# Editing a minibinder against a Flavobacterium TonB domain protein

The target is the TonB C-terminal domain-containing protein from Flavobacterium sp. YO12.

Target sequence: MMTTTTSPLRGFFKKTILLPLFTGLVYFLCTKTVAQEAKANNETAPKKGFYAAYYDKTTFKIKNDKGVVVTEKKYKELTPAEKKAVPNLLGGLSSFPTKDEIDAKIEKGGPDTIEIDLYDPKNQKVKKAEGTIYNTNELTEDPTYPGGIEAFYKFVGQNYKTPVTPVDVKLKGKVFITFVVGKDGVLTDFKLLRDVGYGTGDEAIRVLKLSQNWIPGKVNGEPVATMYSLPITIQSEK

Starting binder: MVIRLPSADKFPEYKEGLKRRAAEIVAAGDEDMLEAFIYYVQEQRENYREVGHPLAEELEEFLRELIPLFREFQRRRRRRRR

Folding the sequences together gives this model.
């Protein structure tokens, strides 16, 4: 997105004319969440969700360090590390699917088997930022690419190599990635949230790893490590 | 590296920050950034779910309200382009 500078977005407080409708939603959310705060303090277990339903019939074959399948698990039995290694199979679903789309996806279900190999280099952990990672809603200033969003997208355009696809496939869409901007501006902990497929997300991460150090996010003037997210538009020349 | 785990007395401030961020993006009319923000919040919900933190449920509730507004924003923008 072209407008991820920290100053312009925060300066829009003066333009509050749209707030009657949205403020009503925000107020409504505030009153509900105060009531749910007391309830949520006792919640310790994961809740069943879309992935448990989608993978209900899937058997996960867990490989050891020699590549040999040593156990079979159902989705609810996977460790957090194993869940992170599950391939992202949500391609072809809209960005914010309706209940009907979700129900249709669950009805079809996932593959019969999936192999999990934590020793595969693709599943190796990304370099982790030091210290505590702040959420974007906790910042007074967002992280910024030097020169702003225009300079960032120019850098991406100069370095992004659109993946090769079958002749009848045209790539068009947005890749959404989270990463950590460290106190030193170094990007780490990359994760694909939405992929267009055909390696477009992995290429976007490769390009992000080439970026110069970012200007870190801040809380009251102090640099902090921040989890951040940006869209990157993909369109093939075909 | 550890994502911040706000104590319960910080939940109101945390949630107010979410609402303020969403309001700023909506006021700017920035559909792509609103979509990115929603994906970001979904990811934070999963991060808090993994460690059993109560904010996961608060984020779920926030998303139940925000996603329909995003869809309406998209529909209104498509109609205006005609």

Nothing here was tested at the bench, so all structures and effects on binding are computed predictions.

## Valine in place of Met1

Valine in place of the binder's Met1 is strongly disfavored by the calculation. In the starting design, this N-terminal methionine lies against the target loop from Ala129 to Ile133. With valine, no reliable binding pose emerges, so there are no new contacts to compare. Valine is shorter and branches right next to the backbone, which might make it awkward beside this loop, but that is only a guess. The starting design remains the current lead.

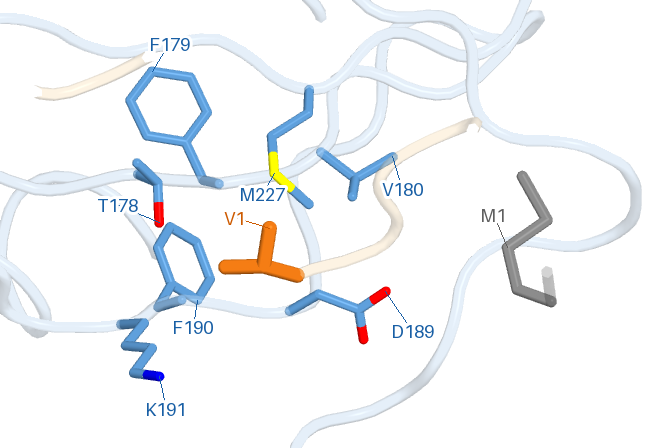
Valine in place of Met1, overlaid on the earlier pose near target Thr178, Val180 and Met227, with the old side chain gray, the new one orange and target residues blue. Here and below, any dashes link polar atoms that lie close in one sampled model; a bond that most other predictions lack is treated as absent in the text.

## Tryptophan in place of Tyr39

The calculation comes down heavily against tryptophan in place of Tyr39, in the binder's second helix. The tyrosine hydrogen-bonds to target Ser95, including its backbone, and packs against Ser95, Phe96, Phe176 and Arg194. The tryptophan design has no dependable pose. Its ring is larger and lacks the hydroxyl, so a plausible reading is that it cannot reproduce tyrosine's combination of fit and hydrogen bonding. Tyr39 stays.

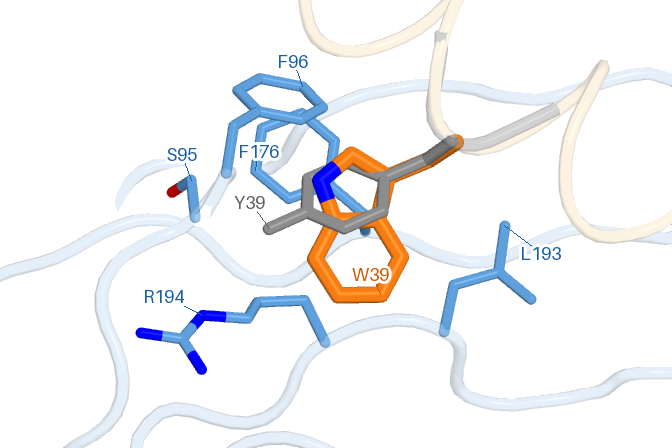
Tryptophan in place of Tyr39, overlaid on the earlier pose among target Ser95, Phe96, Phe176, Leu193 and Arg194.

## Valine in place of Pro12, asparagine in place of Glu58

This design puts valine in place of Pro12 in the first helix and asparagine in place of Glu58 in the third, and it is sharply disfavored. Neither original residue has a lasting contact with the target, and the edited binder cannot be placed with confidence, so contacts do not explain the result. Replacing proline loosens the backbone, and asparagine is a poorer helix former than glutamate. An effect on the binder's own fold is therefore conceivable, though the two edits cannot be separated. Both are dropped.

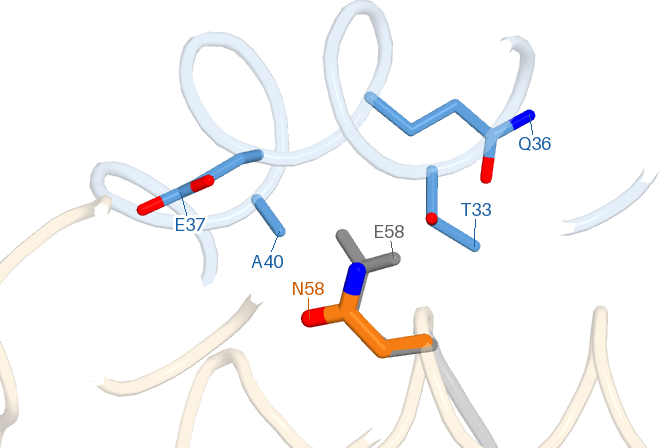
Asparagine in place of Glu58, overlaid on the earlier pose with target Thr33, Gln36, Glu37 and Ala40.

## Phenylalanine in place of Tyr14

Phenylalanine in place of Tyr14, in the first helix, is favored by the calculation. Both rings pack against target Asn135, Asn137 and Glu138, and the backbone hydrogen bond to Asn137 survives. The pose shifts, and binder Tyr39 stops packing on target Ser95.

No added contact accounts for the gain. The ring seems to do the useful work here, and removing a hydroxyl with no evident partner on the target may lower the cost of shedding water. This design becomes the current lead.

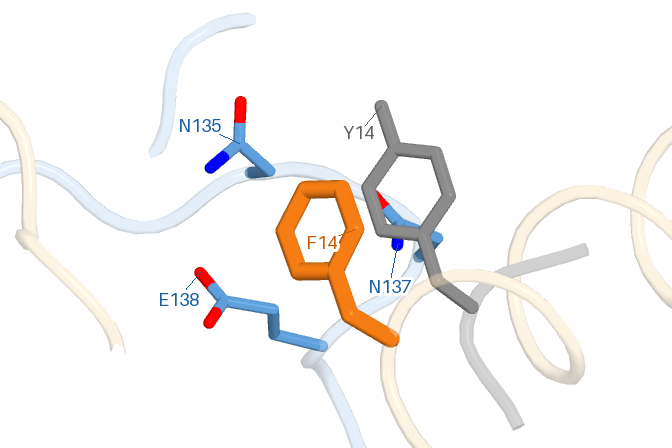
Phenylalanine in place of Tyr14, beside target Asn135, Asn137 and Glu138.

## Lysine in place of Glu24, glutamine in place of Asn47

With lysine in place of Glu24 in the first helix and glutamine in place of Asn47 in the second, the calculation favors the new design over the current lead. Position 24 reverses its charge but has no persistent target contact in either form. Asn47 has none either, while the longer glutamine just grazes target Met227.

More happens elsewhere as the pose adjusts. Binder Ile3 gains packing on target Asn135, binder Arg21 on Asn137, and binder Tyr40 on Tyr228. Meanwhile, binder Asp32 leaves target Pro231, and Tyr40 gives up its hydrogen bond to Asn135. The benefit may come from this reseating, but neither edit can claim it alone. Both carry forward in the current lead.

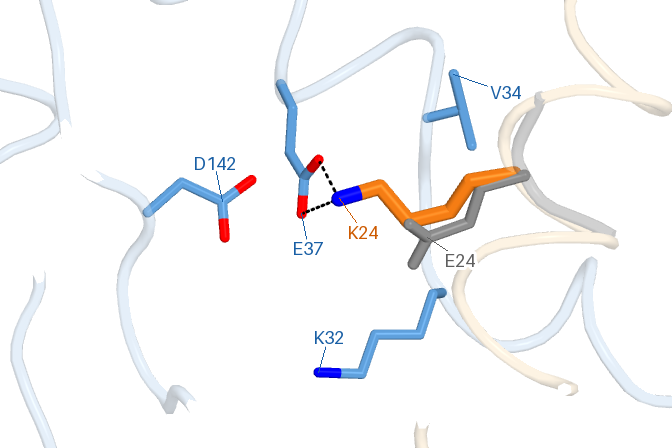
Lysine in place of Glu24, with the old binder overlaid on the new pose and target Lys32, Val34, Glu37 and Asp142 shown.

## Isoleucine in place of Glu16, tyrosine in place of Phe73

Isoleucine in place of Glu16 together with tyrosine in place of Phe73 leaves the calculation essentially indifferent. Position 16, in the first helix, makes no regular target contact before or after. In the third helix, Phe73 packs on target Phe22, whereas the tyrosine rests on neighboring Leu21.

In the shifted pose, binder Ala22 and Val26 meet target Leu29 and Leu25, and binder Asp32 returns to Pro231. Binder Tyr39, however, loses a hydrogen bond to target Arg194. These gains and losses may roughly cancel, and neither edit is kept.

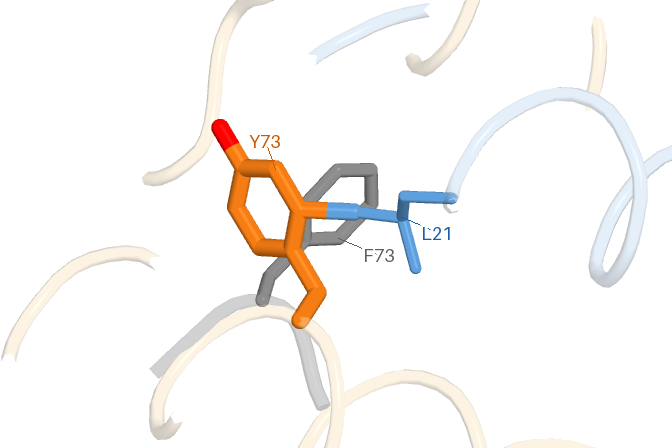
Tyrosine in place of Phe73 beside target Leu21, with the old binder overlaid on the new pose.

## Glycine in place of Met1

The calculation favors glycine in place of Met1. In the current lead, the methionine packs only on target Ile133. Glycine gives that up and, with a shift in pose, forms a backbone-to-backbone hydrogen bond with target Ala129. This extends the pairing that binder Val2 and Arg4 make with target Gly131 and Ile133.

Valine at this position fared very differently, although in an earlier background, so simply being smaller than methionine is not enough. Glycine's backbone freedom may let the terminus lie against the loop in a way that a branched residue hinders. Gly1 joins the current lead.

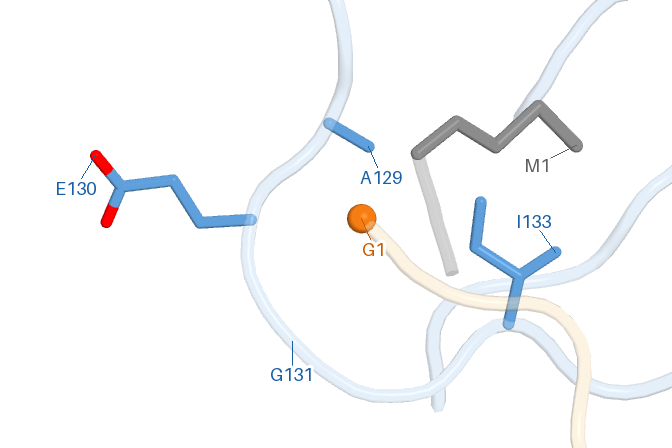
Glycine in place of Met1 beside target Ala129, Glu130, Gly131 and Ile133, with the old binder overlaid on the new pose.

## Tyrosine in place of Arg4

Tyrosine in place of Arg4, in the same N-terminal segment, is disfavored. Arginine packs on target Thr132 and Tyr134, pairs its backbone with Ile133, and makes a salt bridge to Glu138. Tyrosine preserves the packing and backbone bond in a shifted pose, but merely rests against Glu138. The lost charge pair is the likeliest cause, since an aromatic ring can replace arginine's packing surface but not its positive tip. Arg4 is retained.

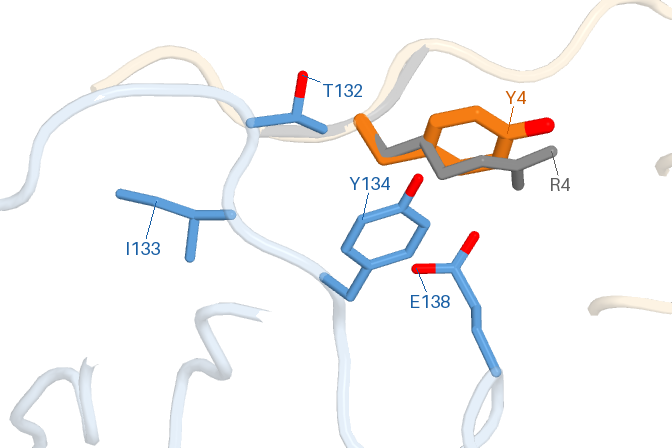
Tyrosine in place of Arg4 near target Thr132, Ile133, Tyr134 and Glu138, with the old binder overlaid on the new pose.

## Tyrosine in place of Ile3, isoleucine in place of Leu18

Combining tyrosine in place of Ile3 with isoleucine in place of Leu18 gives a design the calculation disfavors. Ile3 packs on target Asn135, while the bulkier tyrosine lies against Ile133 and Met227 instead, and the pose moves. At position 18, in the first helix, both isomers pack on target Asn137.

The larger ring could disturb the paired N-terminal segment, and isoleucine's branching could sit less comfortably in a helix. This design cannot distinguish those possibilities, and both edits are set aside.

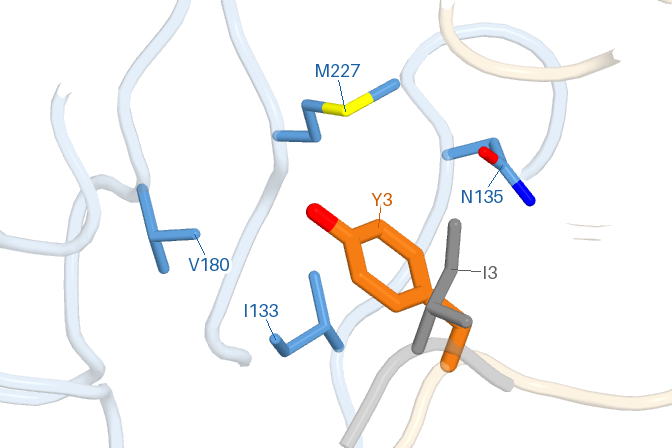
Tyrosine in place of Ile3, among target Ile133, Asn135, Val180 and Met227.

## Histidine in place of Tyr48

The calculation goes against histidine in place of Tyr48, in the second helix. Tyrosine hydrogen-bonds to target Asn135, which the shorter histidine only brushes. As the pose shifts, binder Arg21 loses its packing on target Asn137, and binder Gln44 loses its hydrogen bond to the same residue.

Histidine can form hydrogen bonds too, so the trouble is probably reach and geometry. Tyrosine's hydroxyl may help hold the surrounding polar network in register. The current lead keeps Tyr48.

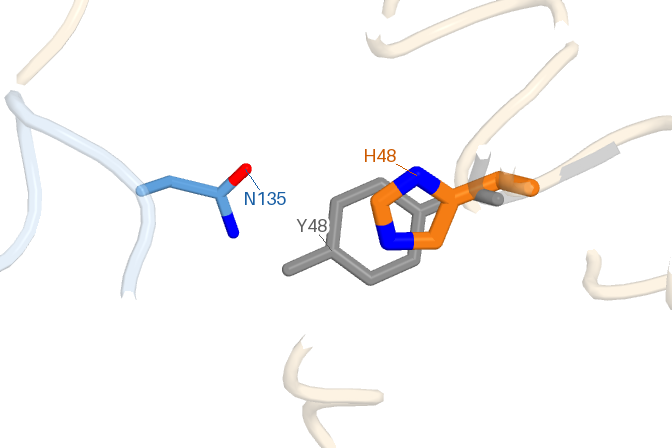
Histidine in place of Tyr48, next to target Asn135.

## Isoleucine in place of Leu18, leucine in place of Arg71

Isoleucine in place of Leu18, this time with leucine in place of Arg71, is neither favored nor disfavored. Position 18 again keeps its packing on target Asn137. Arg71, in the third helix, hydrogen-bonds to the backbone of target Phe96. Leucine cannot do that with its side chain and makes only a glancing contact with target Asn41.

In the adjusted pose, binder Tyr39 regains a hydrogen bond to the backbone of target Ser95, which may offset the loss. Ile18 is evidently tolerated in this combination, though its effect alone remains unknown. The current lead is unchanged.

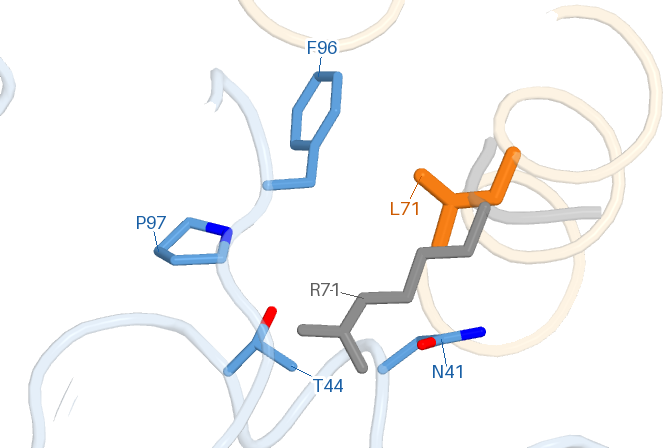
Leucine in place of Arg71, with target Asn41, Thr44, Phe96 and Pro97.

## Glutamine in place of Arg21

Glutamine in place of Arg21, in the first helix, makes little difference to the calculation. Arginine hydrogen-bonds to the backbone of target Thr136, packs on Thr136 and Asn137, and forms a salt bridge with Asp142. Glutamine loses the salt bridge as the pose shifts, but keeps the packing and still hydrogen-bonds to Thr136.

This suggests that a long polar side chain is sufficient here. Salt bridges are not all equally valuable, and this one appears more dispensable than Arg4's. With no gain from the edit, Arg21 stays.

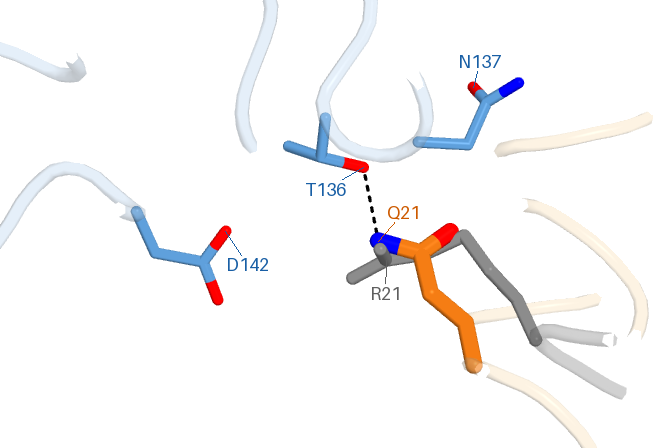
Glutamine in place of Arg21, beside target Thr136, Asn137 and Asp142.

## Valine in place of Ile67

Valine in place of Ile67, in the third helix, comes out about level with the current lead. Both side chains pack on target Phe96, despite some movement in the pose. Valine has the same branching with one less carbon, and that seems enough to cover its share of the aromatic ring. The edit is not carried forward.

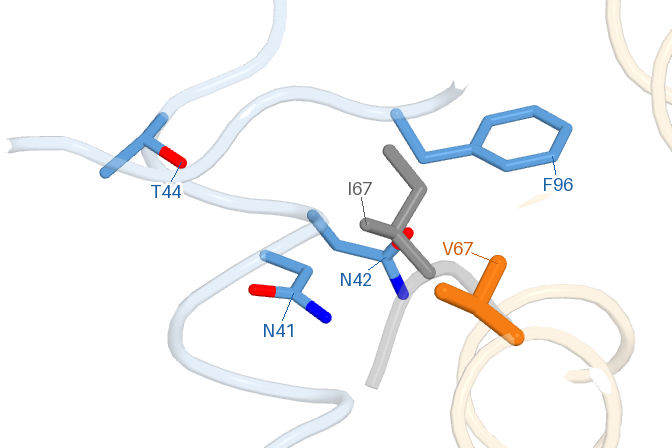
Valine in place of Ile67, with target Asn41, Asn42, Thr44 and Phe96.

## Arginine in place of Ala36

Arginine in place of Ala36, in the second helix, is disfavored by a wide margin. Alanine's methyl group sits against target Phe176 and Pro231, and with arginine no trustworthy pose is found. A long, charged side chain would probably crowd this nonpolar patch and bury its charge without a partner. The current lead keeps alanine.

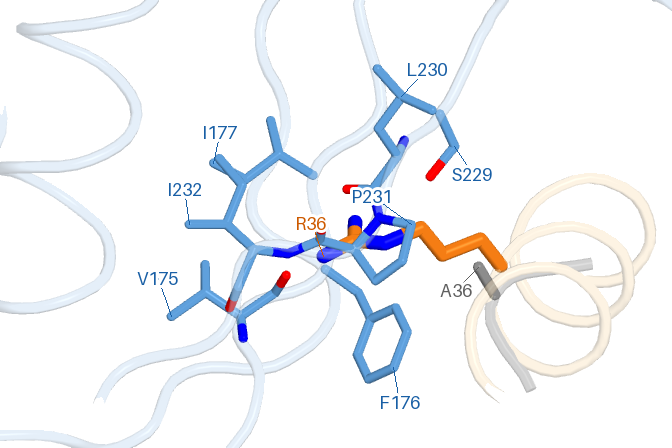
Arginine in place of Ala36, overlaid on the earlier pose near target Phe176, Ser229, Leu230 and Pro231.

## Valine in place of Ala36

For valine in place of Ala36, the calculation shows no clear preference. Valine keeps the contacts with target Phe176 and Pro231 and adds Ser229 and Leu230. The pose shifts, bringing binder Lys19 against target Phe28, and binder Ala22 and Ala23 against target Leu29.

Set beside arginine, this suggests room for a modestly larger nonpolar group. The extra contacts bring no net benefit, perhaps because valine is less suited to a helix than alanine. Ala36 remains.

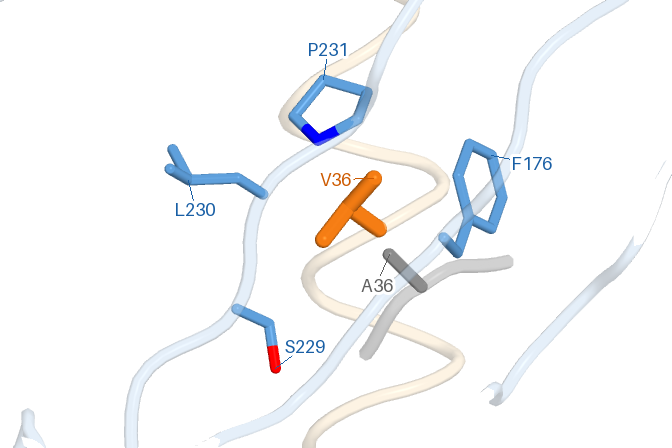
Valine in place of Ala36, against target Phe176, Ser229, Leu230 and Pro231.

## The overall best design

The best design carries Gly1, Phe14, Lys24 and Gln47. The calculation favors it strongly over the starting binder, and its interface is predicted with confidence.

Final binder: GVIRLPSADKFPEFKEGLKRRAAKIVAAGDEDMLEAFIYYVQEQREQYREVGHPLAEELEEFLRELIPLFREFQRRRRRRRR

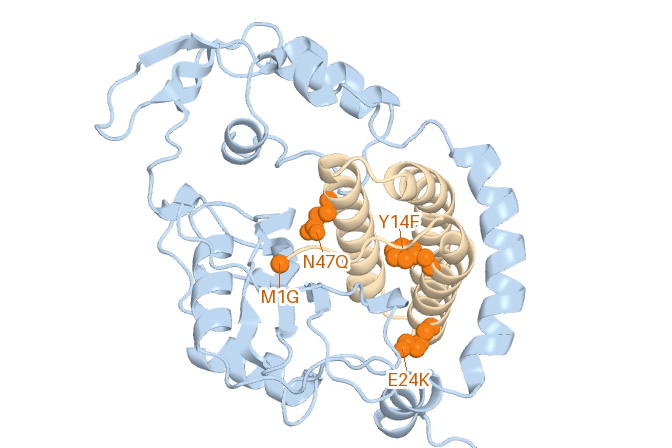
The whole final complex, with the target pale blue, the binder pale orange and the side chains that differ from the start as orange spheres.

## What this target wants from a binder

The predictions favor an N-terminal segment that pairs its backbone with target Ala129, Gly131 and Ile133. Glycine suits binder position 1, and position 4 does better with arginine, which reaches target Glu138, than with tyrosine.

Around target Asn135 to Glu138, they favor a mix of packing and well-placed polar groups. On the binder, that means phenylalanine at 14, arginine or glutamine at 21, and tyrosine at 48. Binder Tyr40 and Gln44 also hydrogen-bond to this stretch, although neither was varied.

Against target Phe176, the preferred residues are a small nonpolar one at binder position 36 and tyrosine at 39. The modelled salt bridges from binder Asp32 and Glu43 to target Lys174 and Lys191 flank this patch but were not probed. Target Phe96 is covered by binder Glu35, Ile38, Phe70 and position 67, where isoleucine or valine will do.

The predictions argue most strongly against valine at 1, arginine at 36, tryptophan at 39, and Val12 combined with Asn58. They also disfavor histidine at 48 and Tyr3 combined with Ile18. Additional contacts do not by themselves improve predicted binding, and residues with no steady target contact still deserve care.